Side-chain swaps in a minibinder against grapevine RGA2

The target is disease resistance protein RGA2 from Vitis vinifera: MQVVSSAKRALIGIGHLESLHILRIYECENLEFLLQGTQSLTALRSLAIGGCRSLETLAPSMKQLPSLEHLMNFDCEKLNSLDGNREDHVLGLGNLRVLMLRKLPKLEALPMCNLTSLDRLVIRECPQLTERCKKTTGEDWHKISHVSEICIDGVKTPEN

The starting binder is: MSIEEVLELLKRYFEEAAGGTFTAVPNGENEIILKSSKGKLRELIREWDEEFDKLLKEEEEKEQ

A model of the two together, with the target as the first chain:
């Protein structure tokens, strides 16, 4: 019997979870990684993660969510990056349309890519990110200058 | 694969990854909620869950 054979079938099953479109993860206190190894949720379109106090990054998990369109992340006190500051970890963000981030005190920057499909960005209580996303002058502004709706701490950013 | 089979796989995976401190609950035909097994969710989490519901409704309406 082959351990590789059994693990391969399980991983294929996980990678073909076409019935799971929406996942909510709340107060999973010991969760340090969303997904590890080769597990993928290839049909997942909407993900909410909240109150996961041990979660420091979503990398490399974002590339394991290739169909993701909506991400809400809130109240994860240790979360400091979405992509681990690595270009190869952002490949799963190409379809992201809505990003909502709230109460993430250690989140330092948006991912390293231009979030080309992003249509709506909501940021509340993320002080470092607020500074980086200031129109024109913020270091991350160029990543989101195309976004139709940007709301930071309840204030819509003017178009242009 | 059915949502029940997905539920069992995810439960097994997250129990291995996080030490078995949460519960997986199906929430319709295509949705699962993973939450702490320790008791009530904090009020802040419930508030944000409602905002997520609103987002999903808005996006569903755009697709129609």
């Amino acid at each position: 019997m082959q351990v590789v054979s059994s693990a391969k079938r399980a991983l294929i099953g996980i990678g073909h979870l076409e019935s799971l479109h929406i996942l909510r993860i709340y107060e999973c206190e010991n969760l340090e990684f969303l997904l590890q190894g080769t597990q993928s949720l290839t049909a997942l379109r909407s993900l909410a993660i909240g109150g996961c106090r041990s979660l420091e990054t979503l990398a490399p998990s974002m590339k394991q969510l290739p169909s993701l369109e909506h991400l809400m992340n809130f109240d994860c006190e240790k979360l400091n990056s979405l992509d681990g500051n690595r270009e190869d970890h952002v490949l799963g963000l190409g379809n992201l349309r809505v990003l909502m981030l709230r109460k993430l005190p250690k989140l330092e920057a948006l991912p390293m890519c231009n979030l080309t499909s992003l249509d709506r960005l909501v940021i509340r209580e993320c002080p470092q990110l607020t500074e980086r996303c200031k129109k024109t002058t913020g270091e991350d502004w160029h990543k989101i200058s195309h976004v139709s709706e940007i709301c930071i701490d309840g204030v819509k950013t003017p178009e242009n | 694969m059915s949502i029940e089979e997905v539920l069992e796989l995810l439960k097994r995976y997250f129990e291995e990854a996080a030490g078995g401190t949460f519960t997986a609950v199906p929430n319709g035909e295509n949705e699962i909620i993973l939450k702490s097994s320790k008791g009530k969710l904090r009020e802040l989490i419930r508030e944000w869950d409602e905002e997520f519901d609103k987002l999903l409704k808005e996006e569903e309406e755009k697709e129609q």

All structures and binding effects described here are computed estimates, with no experimental test behind them.

Q: In trial 1, what does Y13E/L34V do to the starting binder?

A: The pair is predicted to be harmless, with no real gain, so the start remains the baseline. In the binder's first helix, Tyr13 lies against target Leu35 and Gln39 and hydrogen-bonds to the Gln36 backbone. Glu13 finds other partners, target Ile12 and the Gly13 backbone, which may compensate. In the binder's second strand, Val34 preserves the leucine's backbone bonds to target Arg24 and Tyr26.

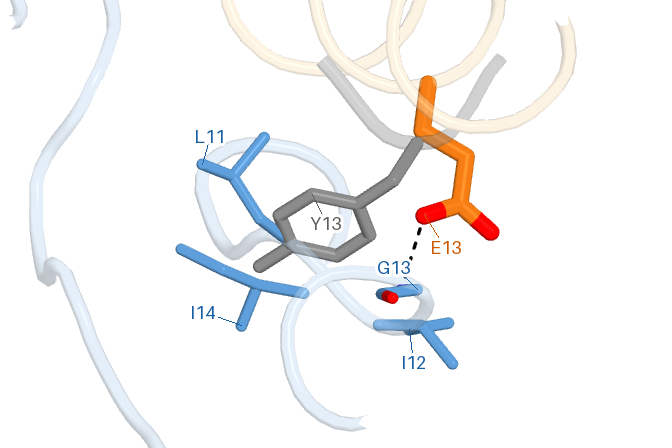
Y13E near target Leu11, Ile12, Gly13 and Ile14, with the old binder overlaid on the new pose; old side chains are gray, new ones orange and target residues blue. Each close-up shows one of several predicted models, with close polar atoms joined by dashes; some don't hold up in repeat predictions, and the text doesn't count them.

Q: How does L56V/K62E fare in trial 2?

A: The calculation strongly disfavors it, and the baseline stands. Both swaps sit in the binder's second helix. Leu56 rests on target Ile22, which the shorter valine hardly reaches. Glu62 turns a repulsion with target Arg97 into a salt bridge, but lies near the negative Asp119, and binder Glu63 trades target Arg45 for Arg97. Either lost packing or rearranged charges could be responsible.

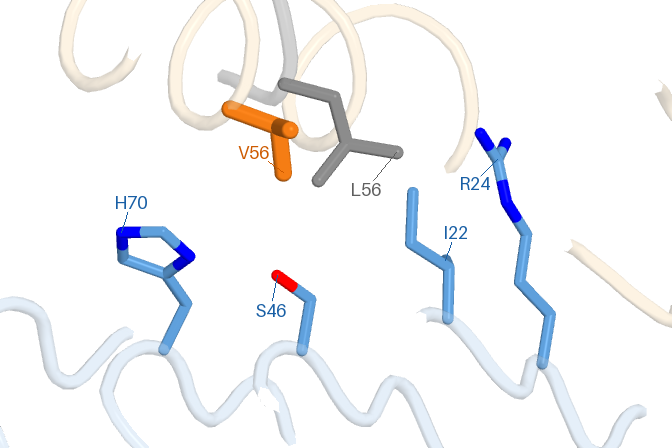
L56V with target Ile22, Arg24, Ser46 and His70.

Q: Trial 3 brings N30Y/L44S/E47F. What follows?

A: These swaps are predicted to be harmless but no improvement, and are dropped. In a binder loop, Tyr30 retains the asparagine's backbone bonds to target His21 and Ile22, which need no particular side chain. In the second helix, Ser44 only grazes target Glu27, while Phe47 adds contact with target Phe74 and Arg102 without a net benefit.

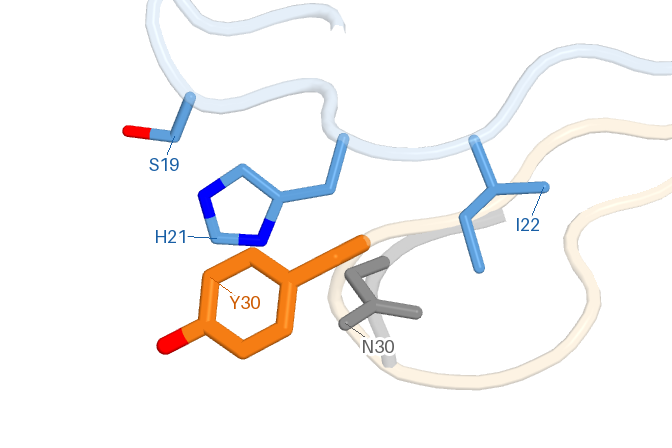
N30Y beside target Ser19, His21 and Ile22.

Q: What happens with I32V/K35Y/L41N in trial 4?

A: The calculation favors this set, which becomes the baseline. In the second strand, Val32 keeps the isoleucine's packing on target Leu20 and Leu23 and its backbone bonds. Tyr35 settles against target Tyr26, which the lysine only brushed, while the loop residue Asn41 gives up most of the leucine's contact with target Glu27. Aromatic packing is a plausible source of the gain, though no swap is tested alone.

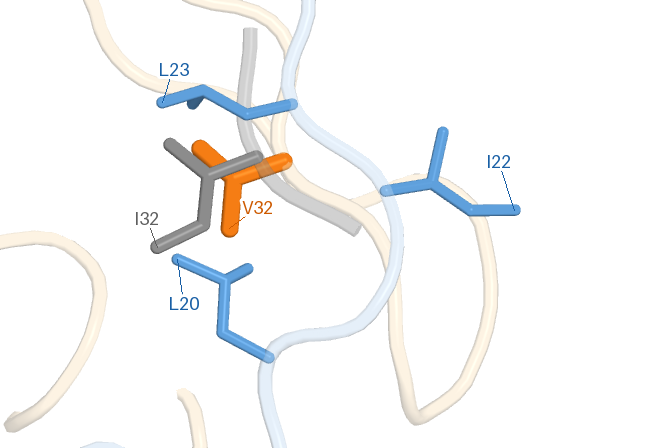
I32V with target Leu20, Ile22 and Leu23.

Q: Where does A18Y/E31F lead in trial 5?

A: It is predicted to be very harmful and is set aside. The binder's small Ala18 fits against target Asn30 and Leu31; the tyrosine leaves Leu31 and touches Lys8. In the second strand, Phe31 still covers target Ile22 but cannot form the glutamate's salt bridge to Arg24. Several other first-helix contacts disappear, suggesting that added bulk disturbs the helix's fit, alongside the loss of a polar partner for Arg24.

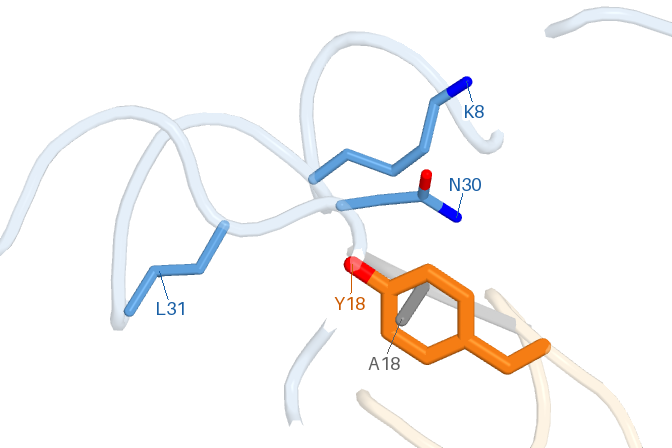
A18Y near target Lys8, Asn30 and Leu31, with the old binder overlaid on the new pose.

Q: What is the verdict on Y13F/E47K in trial 6?

A: The pair is disfavored by the calculation, leaving the baseline in place. Lacking a hydroxyl, binder Phe13 loses the hydrogen bond to the target Gln36 backbone, and it moves from Ile14 and Gln39 to Leu35. Binder Glu47 forms a salt bridge with target Arg102 in this baseline, whereas Lys47 has no lasting partner. Either loss might contribute.

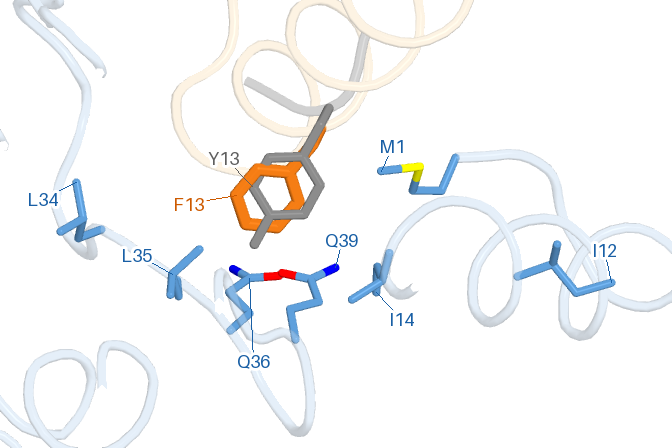
Y13F among target Met1, Ile12, Ile14, Leu34, Leu35, Gln36 and Gln39.

Q: Trial 7 makes the swaps Y13L/A18S. How do they compare?

A: They are predicted to be harmful and are not kept. Binder Leu13 lies along target Leu11, Ile12 and Gly13, without the tyrosine's reach to Gln36 and Gln39. Binder Ser18 gains a hydrogen bond from its backbone to target Asn30 but loses Leu31. The new contacts apparently do not repay the old ones.

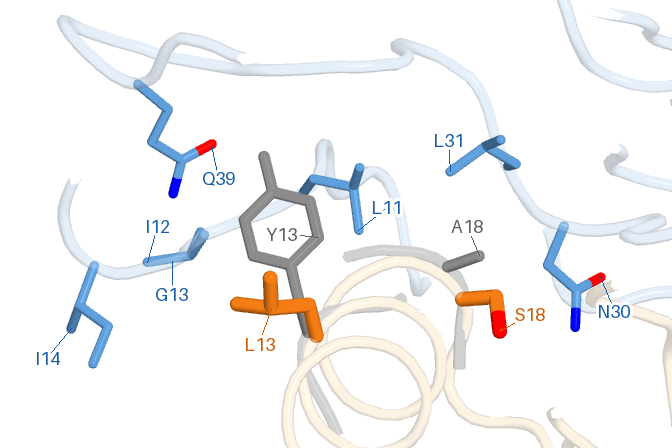
Y13L and A18S with target Leu11, Ile12, Gly13, Ile14, Asn30, Leu31 and Gln39.

Q: What comes of Y13E/E31Q in trial 8?

A: The calculation disfavors the combination, so the baseline holds. Binder Glu13 again turns to target Ile12 and Gly13, and neighboring Leu9 and Leu10 lose contact with target Ile14 and Leu20, respectively. Binder Gln31 replaces the salt bridge to target Arg24 with a hydrogen bond. Since Y13E was part of a neutral pair in trial 1, any cost it carries may depend on its surroundings.

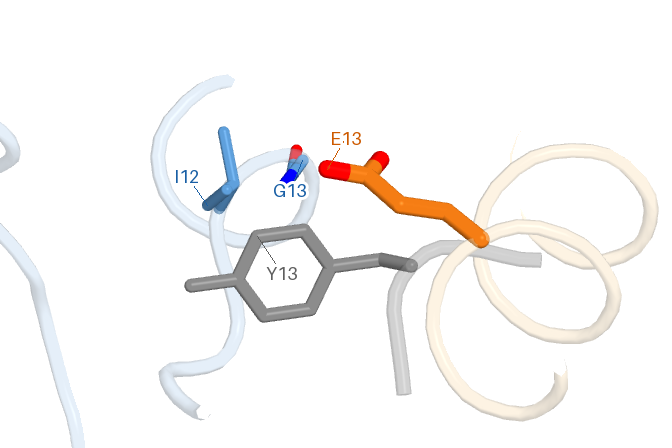
Y13E beside target Ile12 and Gly13, with the old binder overlaid on the new pose.

Q: In trial 9, what is the effect of N30V/N41K/E43G?

A: The set is predicted to be severely harmful and is discarded. The swapped residues' contacts do not explain this: binder Val30 keeps its backbone bonds, Lys41 gains target Glu27 and a salt bridge to Asp75, and position 43 stays clear of the target. Glycine may destabilize the second helix, and the first helix also loses some packing.

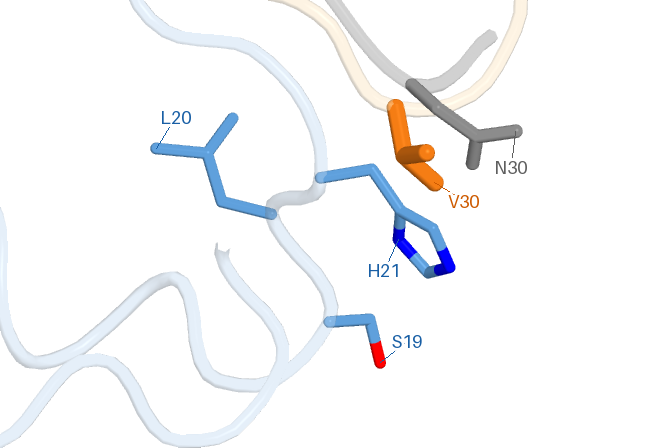
N30V with target Ser19, Leu20 and His21.

Q: How does the binder respond to F52E/E59Q in trial 10?

A: This pair is disfavored by the calculation and goes no further. From the second helix, Phe52 covers target Ile22, Arg24, Ser46, Leu47, Ala48 and Met72; the glutamate holds on to none of them. Binder Gln59 exchanges a salt bridge with target Arg97 for a hydrogen bond to Asp119. Removing a ring from such a broad, largely nonpolar patch is the likelier cause.

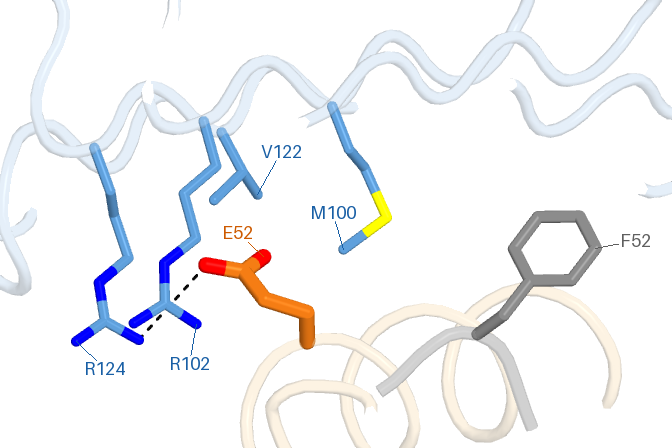
F52E with target Met100, Arg102, Val122 and Arg124, the old binder overlaid on the new pose.

Q: Trial 11 introduces F14I/N41K. What is the result?

A: The swaps are predicted to be harmful, and the baseline is unchanged. In the first helix, Phe14 touches target Ile25 and Leu31. Isoleucine keeps Leu31 but trades Ile25 for Cys28, perhaps filling this hydrophobic site less well. Binder Lys41 lies more firmly against target Glu27 than the asparagine does, but it also appears in trial 9 and cannot be cleared of blame.

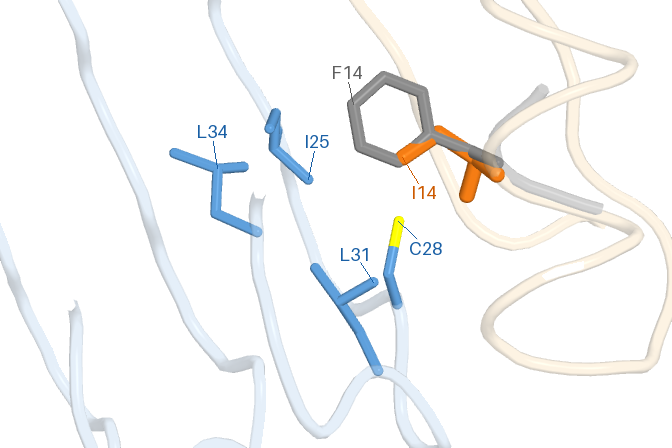
F14I with target Ile25, Cys28, Leu31 and Leu34.

Q: What does R12A/A17H/E51Q do in trial 12?

A: It is predicted to be harmless, about level with the baseline, and is not adopted. Binder position 12 has no persistent target contact with either residue. In the same helix, His17 adds a hydrogen bond to target Gln36, which the alanine already touches. In the second helix, Gln51 rests on target Phe74 just as the glutamate does, suggesting that this charge is dispensable.

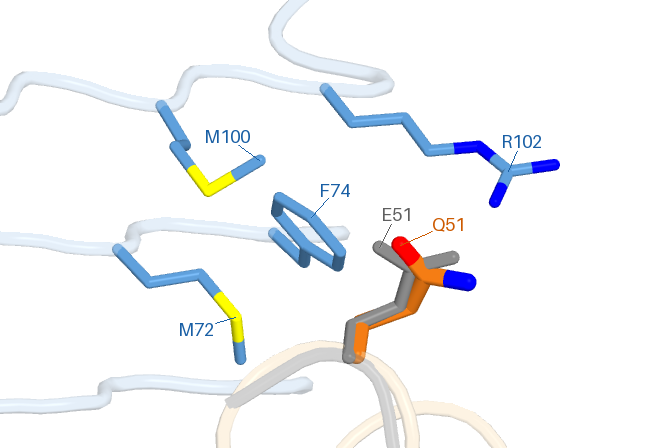
E51Q near target Met72, Phe74, Met100 and Arg102.

Q: How does F22M/E31Q turn out in trial 13?

A: It is predicted to be helpful, and both swaps enter the baseline. In the first strand, flexible Met22 takes over the phenylalanine's contact with target Cys28. Binder Gln31 stays on target Ile22 and hydrogen-bonds to Arg24, so a salt bridge here seems unnecessary. Binder Phe14 gains target Leu34, and binder Ser36 gains target Glu27. E31Q also features in the disfavored trial 8, so it cannot simply be credited.

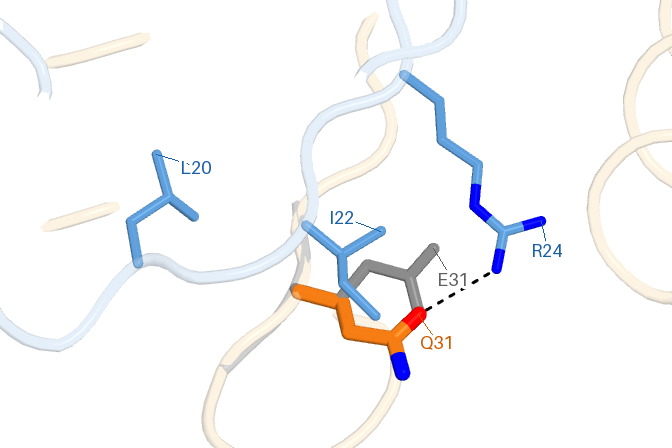
E31Q with target Leu20, Ile22 and Arg24.

Q: What follows from A17E/V32Q in trial 14?

A: The calculation disfavors it heavily, and the baseline stays. Binder Val32 sits against target Leu20 and Leu23, with backbone bonds to Ile22 and Arg24. Gln32 loses that packing and the backbone pairing, though it still touches Ile22 and hydrogen-bonds to Arg24. Binder Glu17 meets target Ala7, whereas the alanine skimmed Leu31 and Gln36. The whole binder shifts, plausibly because a polar side chain suits the leucine patch poorly.

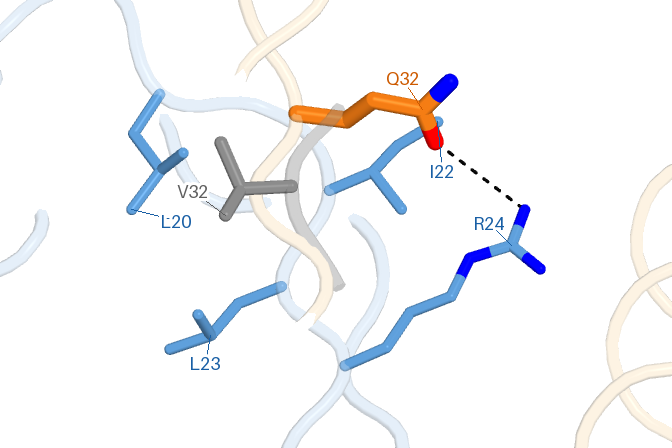
V32Q with target Leu20, Ile22, Leu23 and Arg24.

Q: Trial 15 tries I3M/G20Q. How does it fare?

A: The pair is favored by the calculation and becomes the baseline. Binder position 3 stays off the target before and after. In a binder loop, Gly20 has no regular contact, but Gln20 touches target Cys28 and hydrogen-bonds to the backbone of Glu27, Glu29 and Asn30. An amide can both donate and accept hydrogen bonds, which suits this exposed target loop and probably explains the gain, although Met3 could act indirectly.

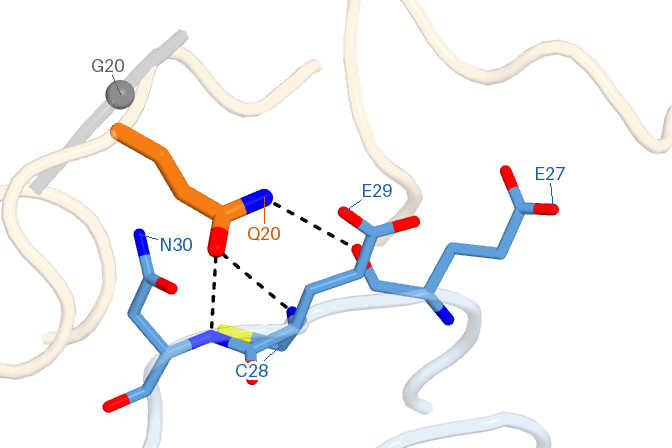
G20Q beside target Glu27, Cys28, Glu29 and Asn30.

Q: In trial 16, what does L34F/E58H bring?

A: It is predicted to be harmful and is left out. Binder Phe34 keeps the strand's backbone bonds but contacts target Leu23 in place of Ile25, while binder Leu10 loses target Leu17 and Leu20, possibly through crowding. In the second helix, His58 gives up the glutamate's salt bridge and scarcely reaches target Arg120. The two effects cannot be separated.

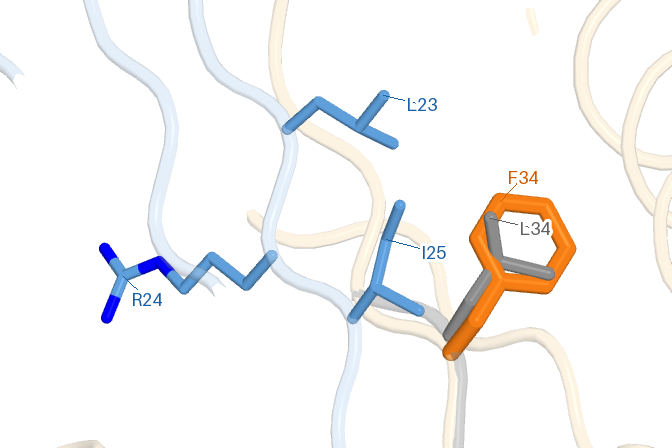
L34F with target Leu23, Arg24 and Ile25.

Q: What is the outcome of Y35G/L55Y in trial 17?

A: The calculation disfavors these swaps, so the baseline is retained. Binder Gly35 loses nearly all contact with target Tyr26, and glycine generally supports strands poorly. Binder Leu55 sits on target His70, Val98 and Met100; the larger tyrosine keeps Met100 but moves toward Met72, Arg120 and Val122. The result fits a useful role for Tyr35 without proving it.

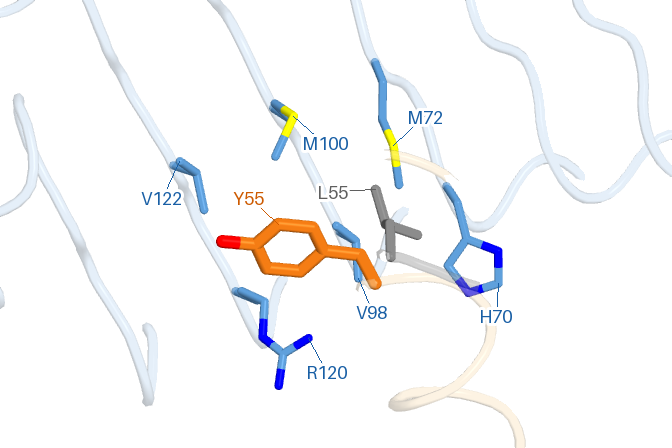
L55Y among target His70, Met72, Val98, Met100, Arg120 and Val122.

Q: How does V6F/L10M compare in trial 18?

A: The pair is predicted to be harmful and is not carried forward. In the first helix, Phe6 extends the valine's contact with target Leu17 to Ile14 and Leu20, the patch that binder Leu10 already covers. Met10 keeps Ile14 but leaves Leu17 and Leu20 for Leu23. The extra bulk seems to redistribute the packing without improving it.

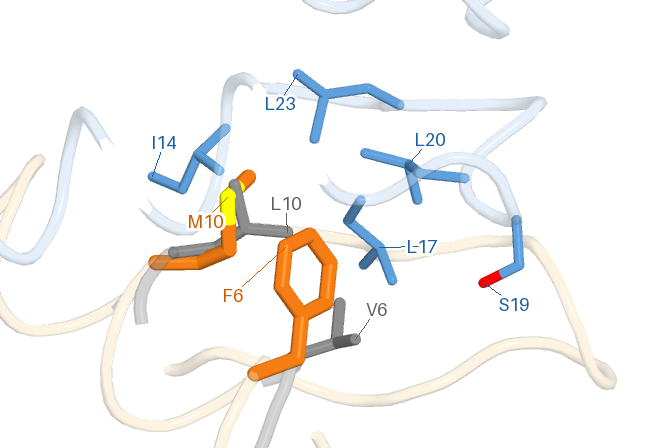
V6F and L10M with target Ile14, Leu17, Ser19, Leu20 and Leu23.

The best design is the baseline from trial 15, combining I32V/K35Y/L41N, F22M/E31Q and I3M/G20Q. The calculation favors it far above the start and models its interface with confidence.

Its sequence is: MSMEEVLELLKRYFEEAAGQTMTAVPNGENQVILYSSKGKNRELIREWDEEFDKLLKEEEEKEQ

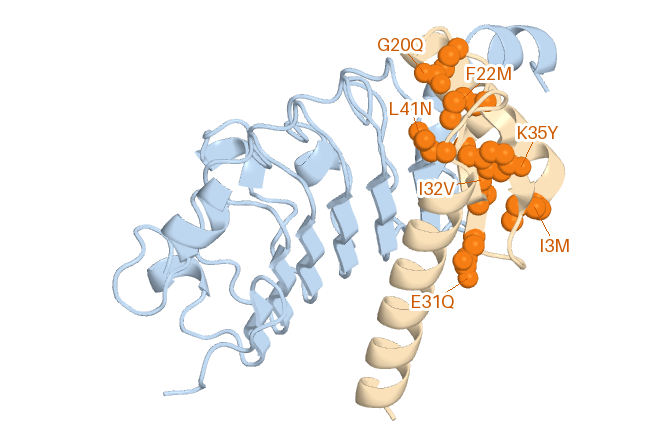
The final complex, with the target pale blue, the binder pale orange and side chains that differ from the start as orange spheres.

The predictions favor a binder whose residues 30 to 36 pair, backbone to backbone, with target His21 through Tyr26. That strand does best with compact hydrophobic side chains at 32 and 34, a polar partner for target Arg24 at 31, and tyrosine at 35 against target Tyr26. Beside it, the favored first helix offers Val6, Leu10 and Phe14 to the target's leucines and isoleucines, with Tyr13 reaching the Gln36 backbone and a small residue at 18. Binder Gln20 supplies an amide to the neighboring target loop.

In the modeled second helix, aromatic Trp48 and Phe52 and aliphatic Leu55 and Leu56 cover the face of the target's sheet. Binder Asp49 and Asp53 pair with target Arg24, while Glu58 and Glu59 meet target Arg120 and Arg97.

Since every trial combines swaps, the cautions for single positions are inferences. The predictions argue against polar residues at binder positions 32 and 52, extra bulk at 6, 18, 34 and 55, smaller side chains at 14 and 56, and glycine within the strand or second helix. An added salt bridge or contact is no guarantee of better predicted binding, especially when existing packing is lost with it.